Mutating a minibinder against a sulfurtransferase

The target is a sulfurtransferase from Gammaproteobacteria: MPPAAGGPVSLTLHDGPTATREYLQSRLGAADLGIWDARGPLEYSGEKVLAAKGGHIPGAVNFEWTAGMDKARSLRIRRDMPQILEDLGLTKDKEIITHCQTHHRSGFTYLVAKALGYPRVKGYAGSWGEWGNHPDTPVEI

Our starting binder is: NEEEKLEKELLKIEQEIIKLMKKRHRNDPVAEEDISLFIKKFEEDTDIKEAIKFLNSILEYLKEQQ

Every structure and every effect on binding here comes from computer prediction, and none has been measured.

1. We begin by mutating the binder's isoleucine 35 to lysine, phenylalanine 38 to methionine, phenylalanine 42 to tyrosine and phenylalanine 54 to proline. Under these mutations, the interface is predicted to become far weaker. The original side chains cover a hydrophobic patch around the target's Phe108 and Leu111, and the variant cannot be placed reliably. A charge on that patch and a proline within a helix are both plausible causes.

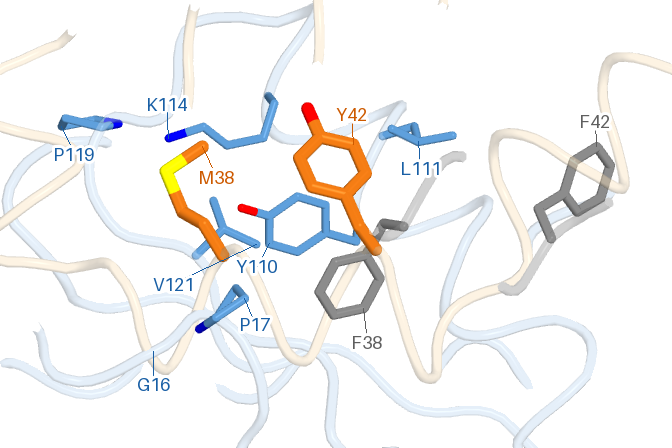
Phenylalanine 38 to methionine and phenylalanine 42 to tyrosine are overlaid on the earlier pose, with old side chains gray, new ones orange, and target residues including Pro17, Tyr110 and Leu111 blue. Dashes in these pictures mark polar contacts in a single prediction; some don't hold up in repeat predictions, and the text doesn't count them.

2. Back on the starting binder, the variant with valine 30 to serine, phenylalanine 42 to glutamine, leucine 62 to tyrosine and glutamate 64 to aspartate loses much of its predicted affinity. The old residues meet the target's His14, Phe108, Ala115 and Arg73, respectively. No dependable binding position emerges, so we can only suspect that replacing the ring against target Phe108 with a polar amide contributes.

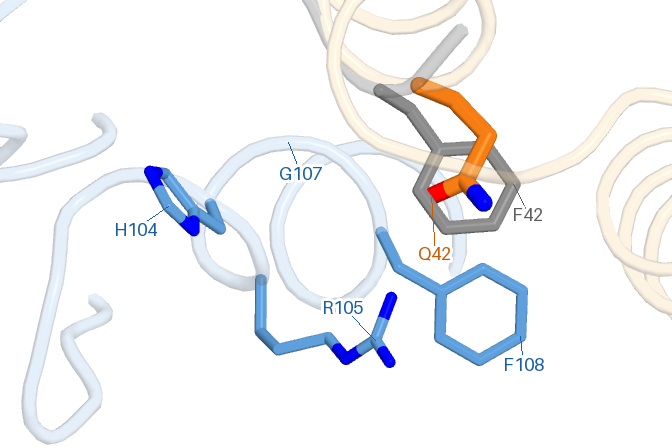
Phenylalanine 42 to glutamine is overlaid on the earlier pose, near target His104 and Phe108.

3. Combining arginine 24 to histidine, isoleucine 35 to valine, aspartate 45 to glutamate and glutamate 60 to methionine is worth a look, because it greatly impairs modelled binding. Arg24, on the binder's first helix, hydrogen bonds to the backbone of target Ala115 and Leu116, whereas the shorter histidine holds no lasting contact. The binder shifts, and new salt bridges, including one from its Glu45 to target Arg105, apparently fail to compensate.

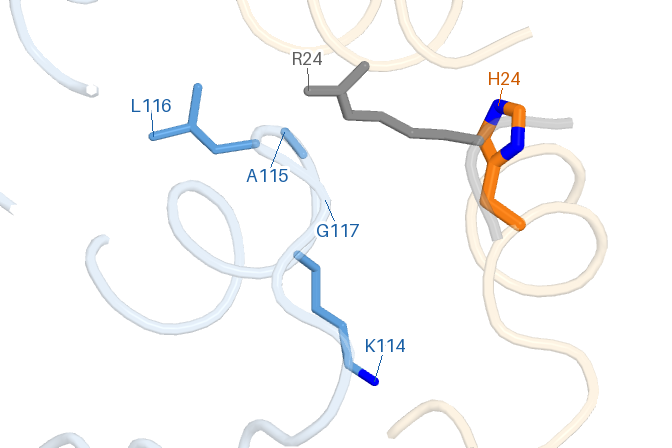
Arginine 24 to histidine is shown beside target Ala115, Leu116 and Gly117.

4. Under phenylalanine 38 to alanine, serine 57 to aspartate, isoleucine 58 to alanine and tyrosine 61 to aspartate, the computed interface becomes far weaker. The binder's Phe38 and Ile58 both rest on target Leu111, while its Tyr61 covers target Ile77, Ala115 and Leu116. The variant's placement is uncertain, probably because alanines and acids make poor partners for so much nonpolar surface.

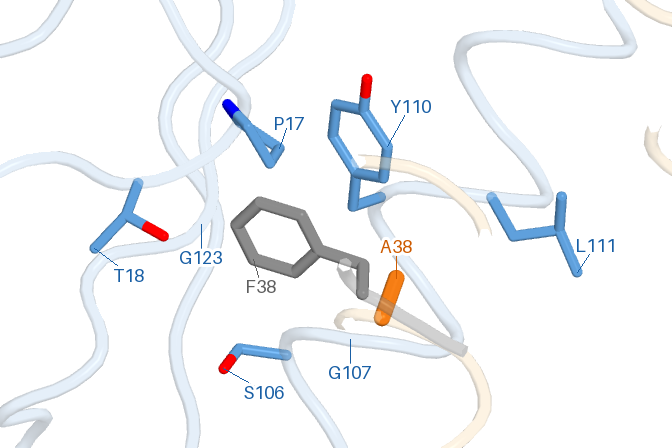
Phenylalanine 38 to alanine appears with target Pro17, Tyr110 and Leu111.

5. The variant with arginine 24 to leucine, leucine 37 to phenylalanine, leucine 55 to phenylalanine and isoleucine 58 to alanine suffers a large loss of predicted affinity. Leucine cannot make arginine's side-chain hydrogen bonds, and alanine only grazes the target where isoleucine fitted against its Phe108, Leu111 and Val112. The binder shifts, and although its new Phe55 reaches target Leu111, that does not rescue the combination.

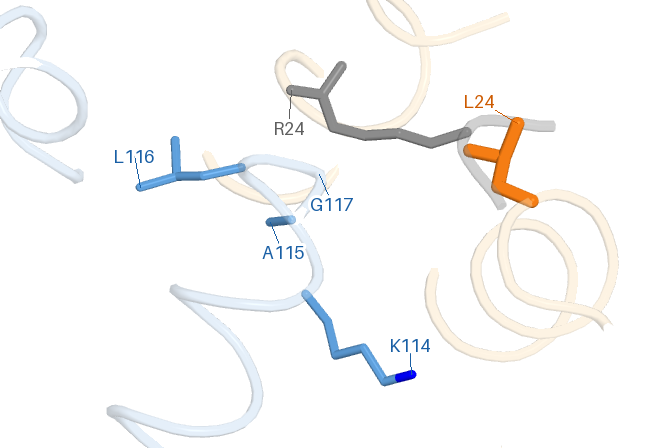
Arginine 24 to leucine is drawn with target Lys114 through Gly117.

6. Glutamate 44 to lysine deserves a look, because it is predicted to impair binding severely. Neither side chain, on the binder's second helix, keeps hold of the target. Elsewhere, binder Phe38 leaves target Leu111 and picks up Thr18. The charge reversal may act indirectly, but the contacts do not readily explain so large a loss.

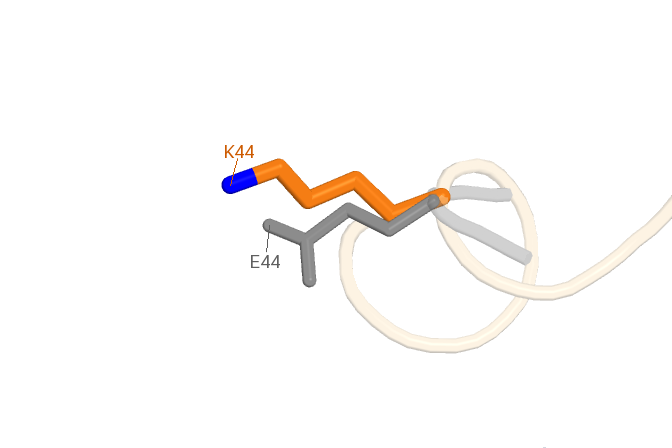
Glutamate 44 to lysine is shown with no target residue close enough to draw.

7. Under leucine 55 to valine, the interface is expected to become much weaker. This leucine on the third helix only brushes target Leu111, and valine loses even that. More distant contacts also go, including the hydrogen bond from binder Asp34 to target His14. Perhaps leucine helps position the helices, which the shorter, less helix-friendly valine does poorly.

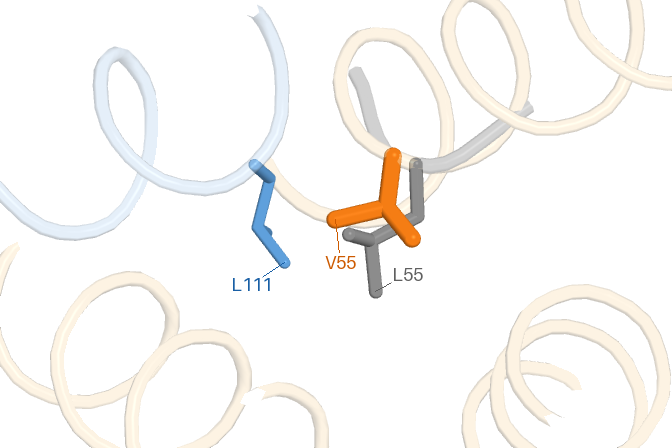
Leucine 55 to valine appears beside target Leu111.

8. The glutamate 60 to proline variant loses a great deal of modelled affinity. Glutamate makes only glancing contact with target Arg76, and proline has no regular partner. Proline lacks the backbone hydrogen a helix needs, so it may distort the third helix. That would fit the rearrangement elsewhere, as binder Arg24 stops packing against target Ala115 and Gly117.

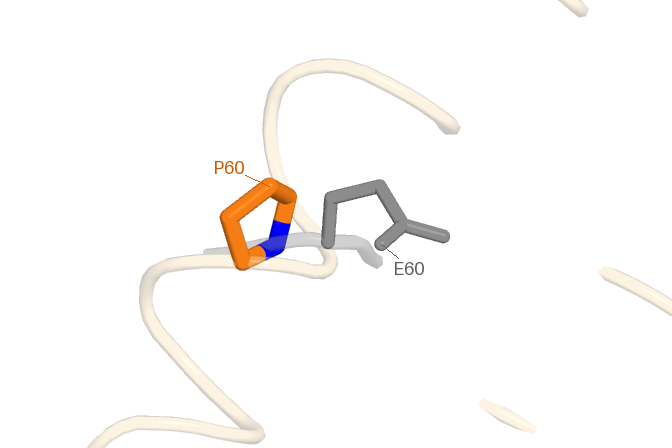
Glutamate 60 to proline is shown with the old binder overlaid on the new pose and no target residue within drawing range.

9. Lysine 41 to glutamine is worth a look, because it improves predicted binding. Lysine, on the second helix, just skims target Thr18, while glutamine settles against target His103, where a neutral amide may fit better. Binder Met21 also gains target Leu111, and binder Asp28 gains target Pro119, although contacts with target His14 are lost. We carry this forward as the best design so far.

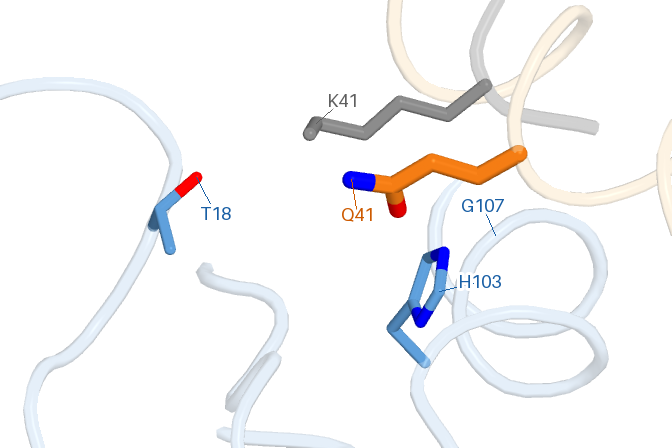
Lysine 41 to glutamine is drawn with target Thr18, His103 and Gly107.

10. Under isoleucine 35 to phenylalanine, serine 57 to valine, isoleucine 58 to leucine and leucine 62 to alanine, the predicted interface becomes far weaker than in the best design so far. Binder Leu58 keeps isoleucine's partners and Val57 leans on target Leu75 and Ile77, but binder Ala62 scarcely reaches target Ala115. With gains and losses elsewhere too, the contacts offer no clear explanation.

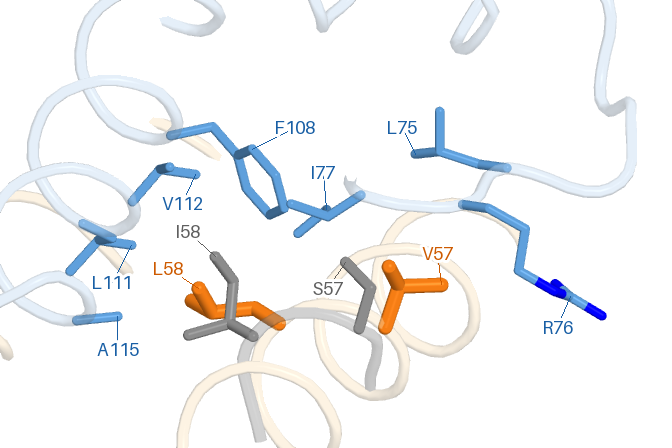
Isoleucine 58 to leucine and serine 57 to valine appear with target Leu75, Ile77, Phe108 and Leu111.

11. The aspartate 28 to tyrosine variant is predicted to lose affinity heavily. Aspartate sits in the loop between the binder's first two helices, against target Pro119, and with tyrosine there is no trustworthy model of the complex. A bulky ring may crowd this spot or upset a turn that aspartate supports.

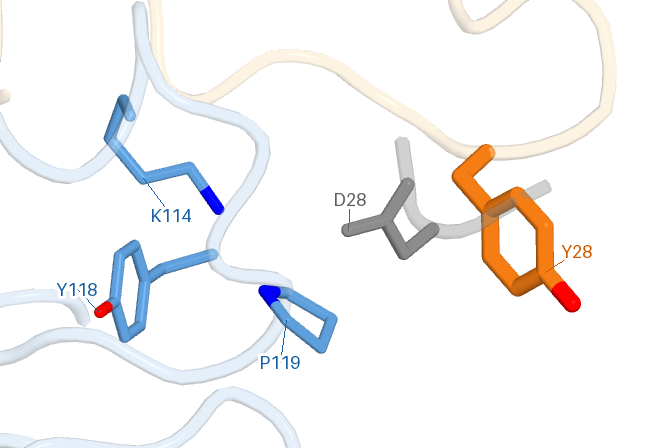
Aspartate 28 to tyrosine is overlaid on the earlier pose, near target Lys114, Tyr118 and Pro119.

12. Phenylalanine 54 to tyrosine merits a look, because it leaves computed binding about the same. Both rings lie against the target's Trp65, Met69, Leu75 and Phe108, so the added hydroxyl seems to be tolerated without contributing much. We keep phenylalanine.

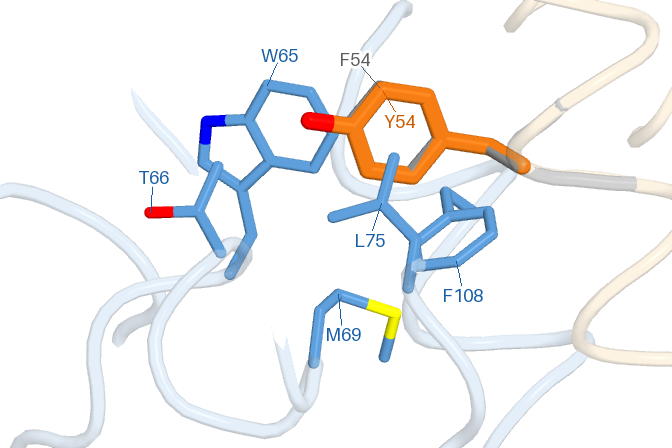
Phenylalanine 54 to tyrosine is shown among target Trp65, Met69, Leu75 and Phe108.

13. Under glutamate 64 to leucine, the modelled interface becomes weaker. Glutamate, on the third helix, forms a salt bridge with target Arg76, while leucine finds no stable partner. Losing that charge pair is the likely cost, and glutamate stays.

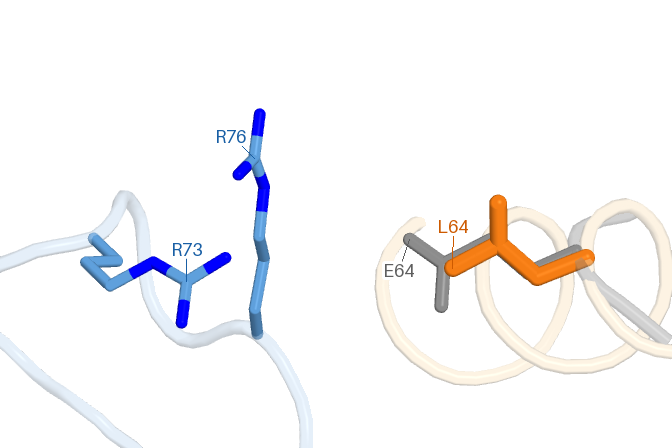
Glutamate 64 to leucine is drawn beside target Arg73 and Arg76.

14. The variant with serine 57 to methionine, isoleucine 58 to methionine, leucine 62 to isoleucine and glutamate 64 to isoleucine drops sharply in predicted affinity. Its position on the target is too uncertain for us to read new contacts. It again removes the acid that pairs with target Arg76, and the reshaped side chains may fit badly around target Phe108 and Ala115.

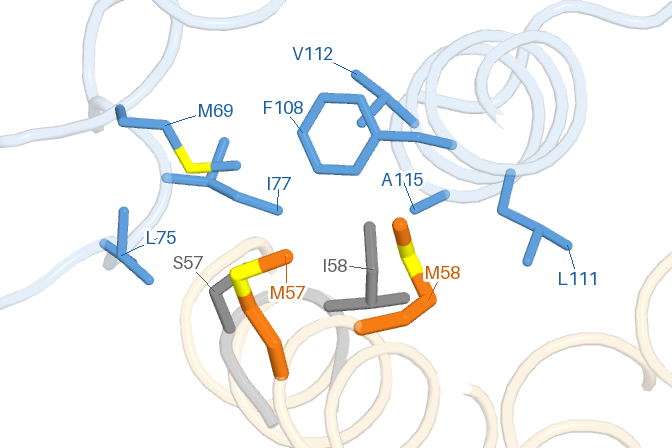
Isoleucine 58 to methionine and serine 57 to methionine appear with target Leu75, Ile77, Phe108 and Val112.

15. Combining methionine 21 to phenylalanine, phenylalanine 38 to tyrosine, glutamine 41 to glutamate and threonine 46 to isoleucine is worth a look, because it badly impairs predicted binding. Binder Tyr38 adds hydrogen bonds to the target's Thr18 and the backbone of its Pro17 and Gly123, but lets go of its Leu111. Binder Glu41 trades packing against target His103 for a backbone hydrogen bond with neighbouring His104. The lost packing may outweigh the new bonds, though this round isolates no single mutation.

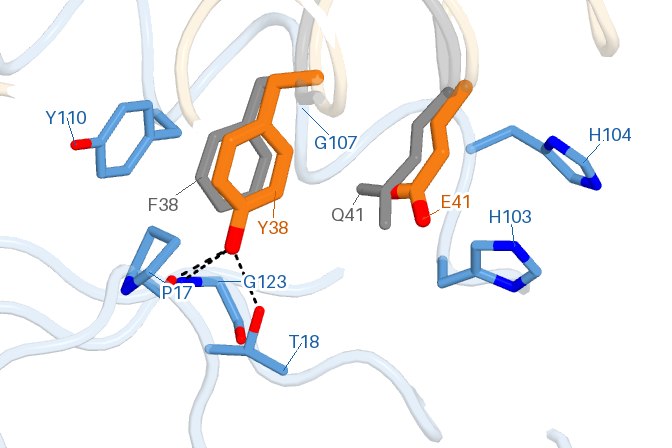
Phenylalanine 38 to tyrosine and glutamine 41 to glutamate are shown with target Pro17, Thr18, His103 and His104.

16. Under valine 30 to asparagine, phenylalanine 38 to histidine, aspartate 45 to alanine and serine 57 to glycine, the interface is predicted to become stronger. Binder His38 stays against the target's Tyr110 and Leu111 while hydrogen bonding to its His103 and Pro17 backbone, so a small polar ring may suit this partly polar site. Binder Asn30 meets target His14, Ala45 gives up a salt bridge to target Arg105, and binder Gly57, like serine, makes only faint contact. We cannot divide the credit, and all four mutations are kept.

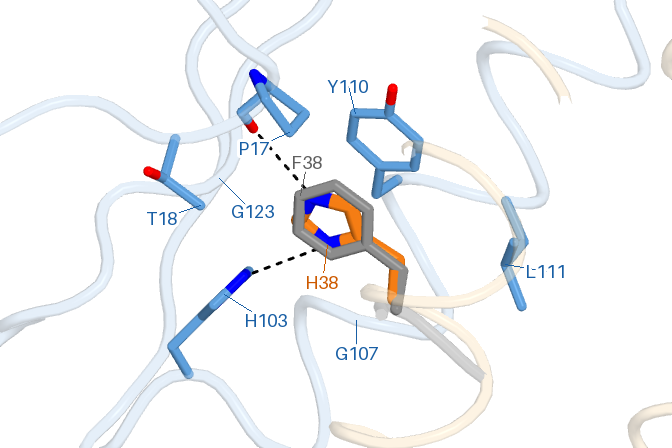
Phenylalanine 38 to histidine is drawn with target Pro17, His103, Tyr110 and Leu111.

The best design overall combines the mutations of rounds 9 and 16: NEEEKLEKELLKIEQEIIKLMKKRHRNDPNAEEDISLHIKQFEEATDIKEAIKFLNGILEYLKEQQ

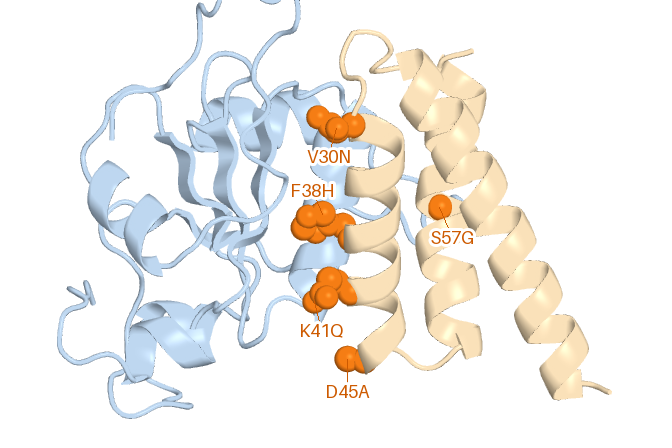
The whole final complex is shown with the target pale blue, the binder pale orange and the side chains that differ from the start as orange spheres.

So what does this target want? The predictions favor hydrophobic cover for its Phe108, Leu111 and Ala115, supplied by the binder's Met21, Ile35, Ile39, Phe42, Ile58, Tyr61 and Leu62, with either phenylalanine or tyrosine at 54. Around that core, they favor polar binder residues with definite partners: Arg24 reaching the target's backbone, Gln41 against target His103, and Glu64 facing target Arg73 and Arg76. At binder position 38, they favor a ring that stays on target Leu111, though histidine is supported only alongside its companion mutations.

The predictions argue against proline in the third helix and against combinations that shrink core side chains or give them a charge. They also favor leaving the binder's Asp28, Glu44 and Leu55 alone: each has little direct contact, yet a single mutation at each carries a large computed cost.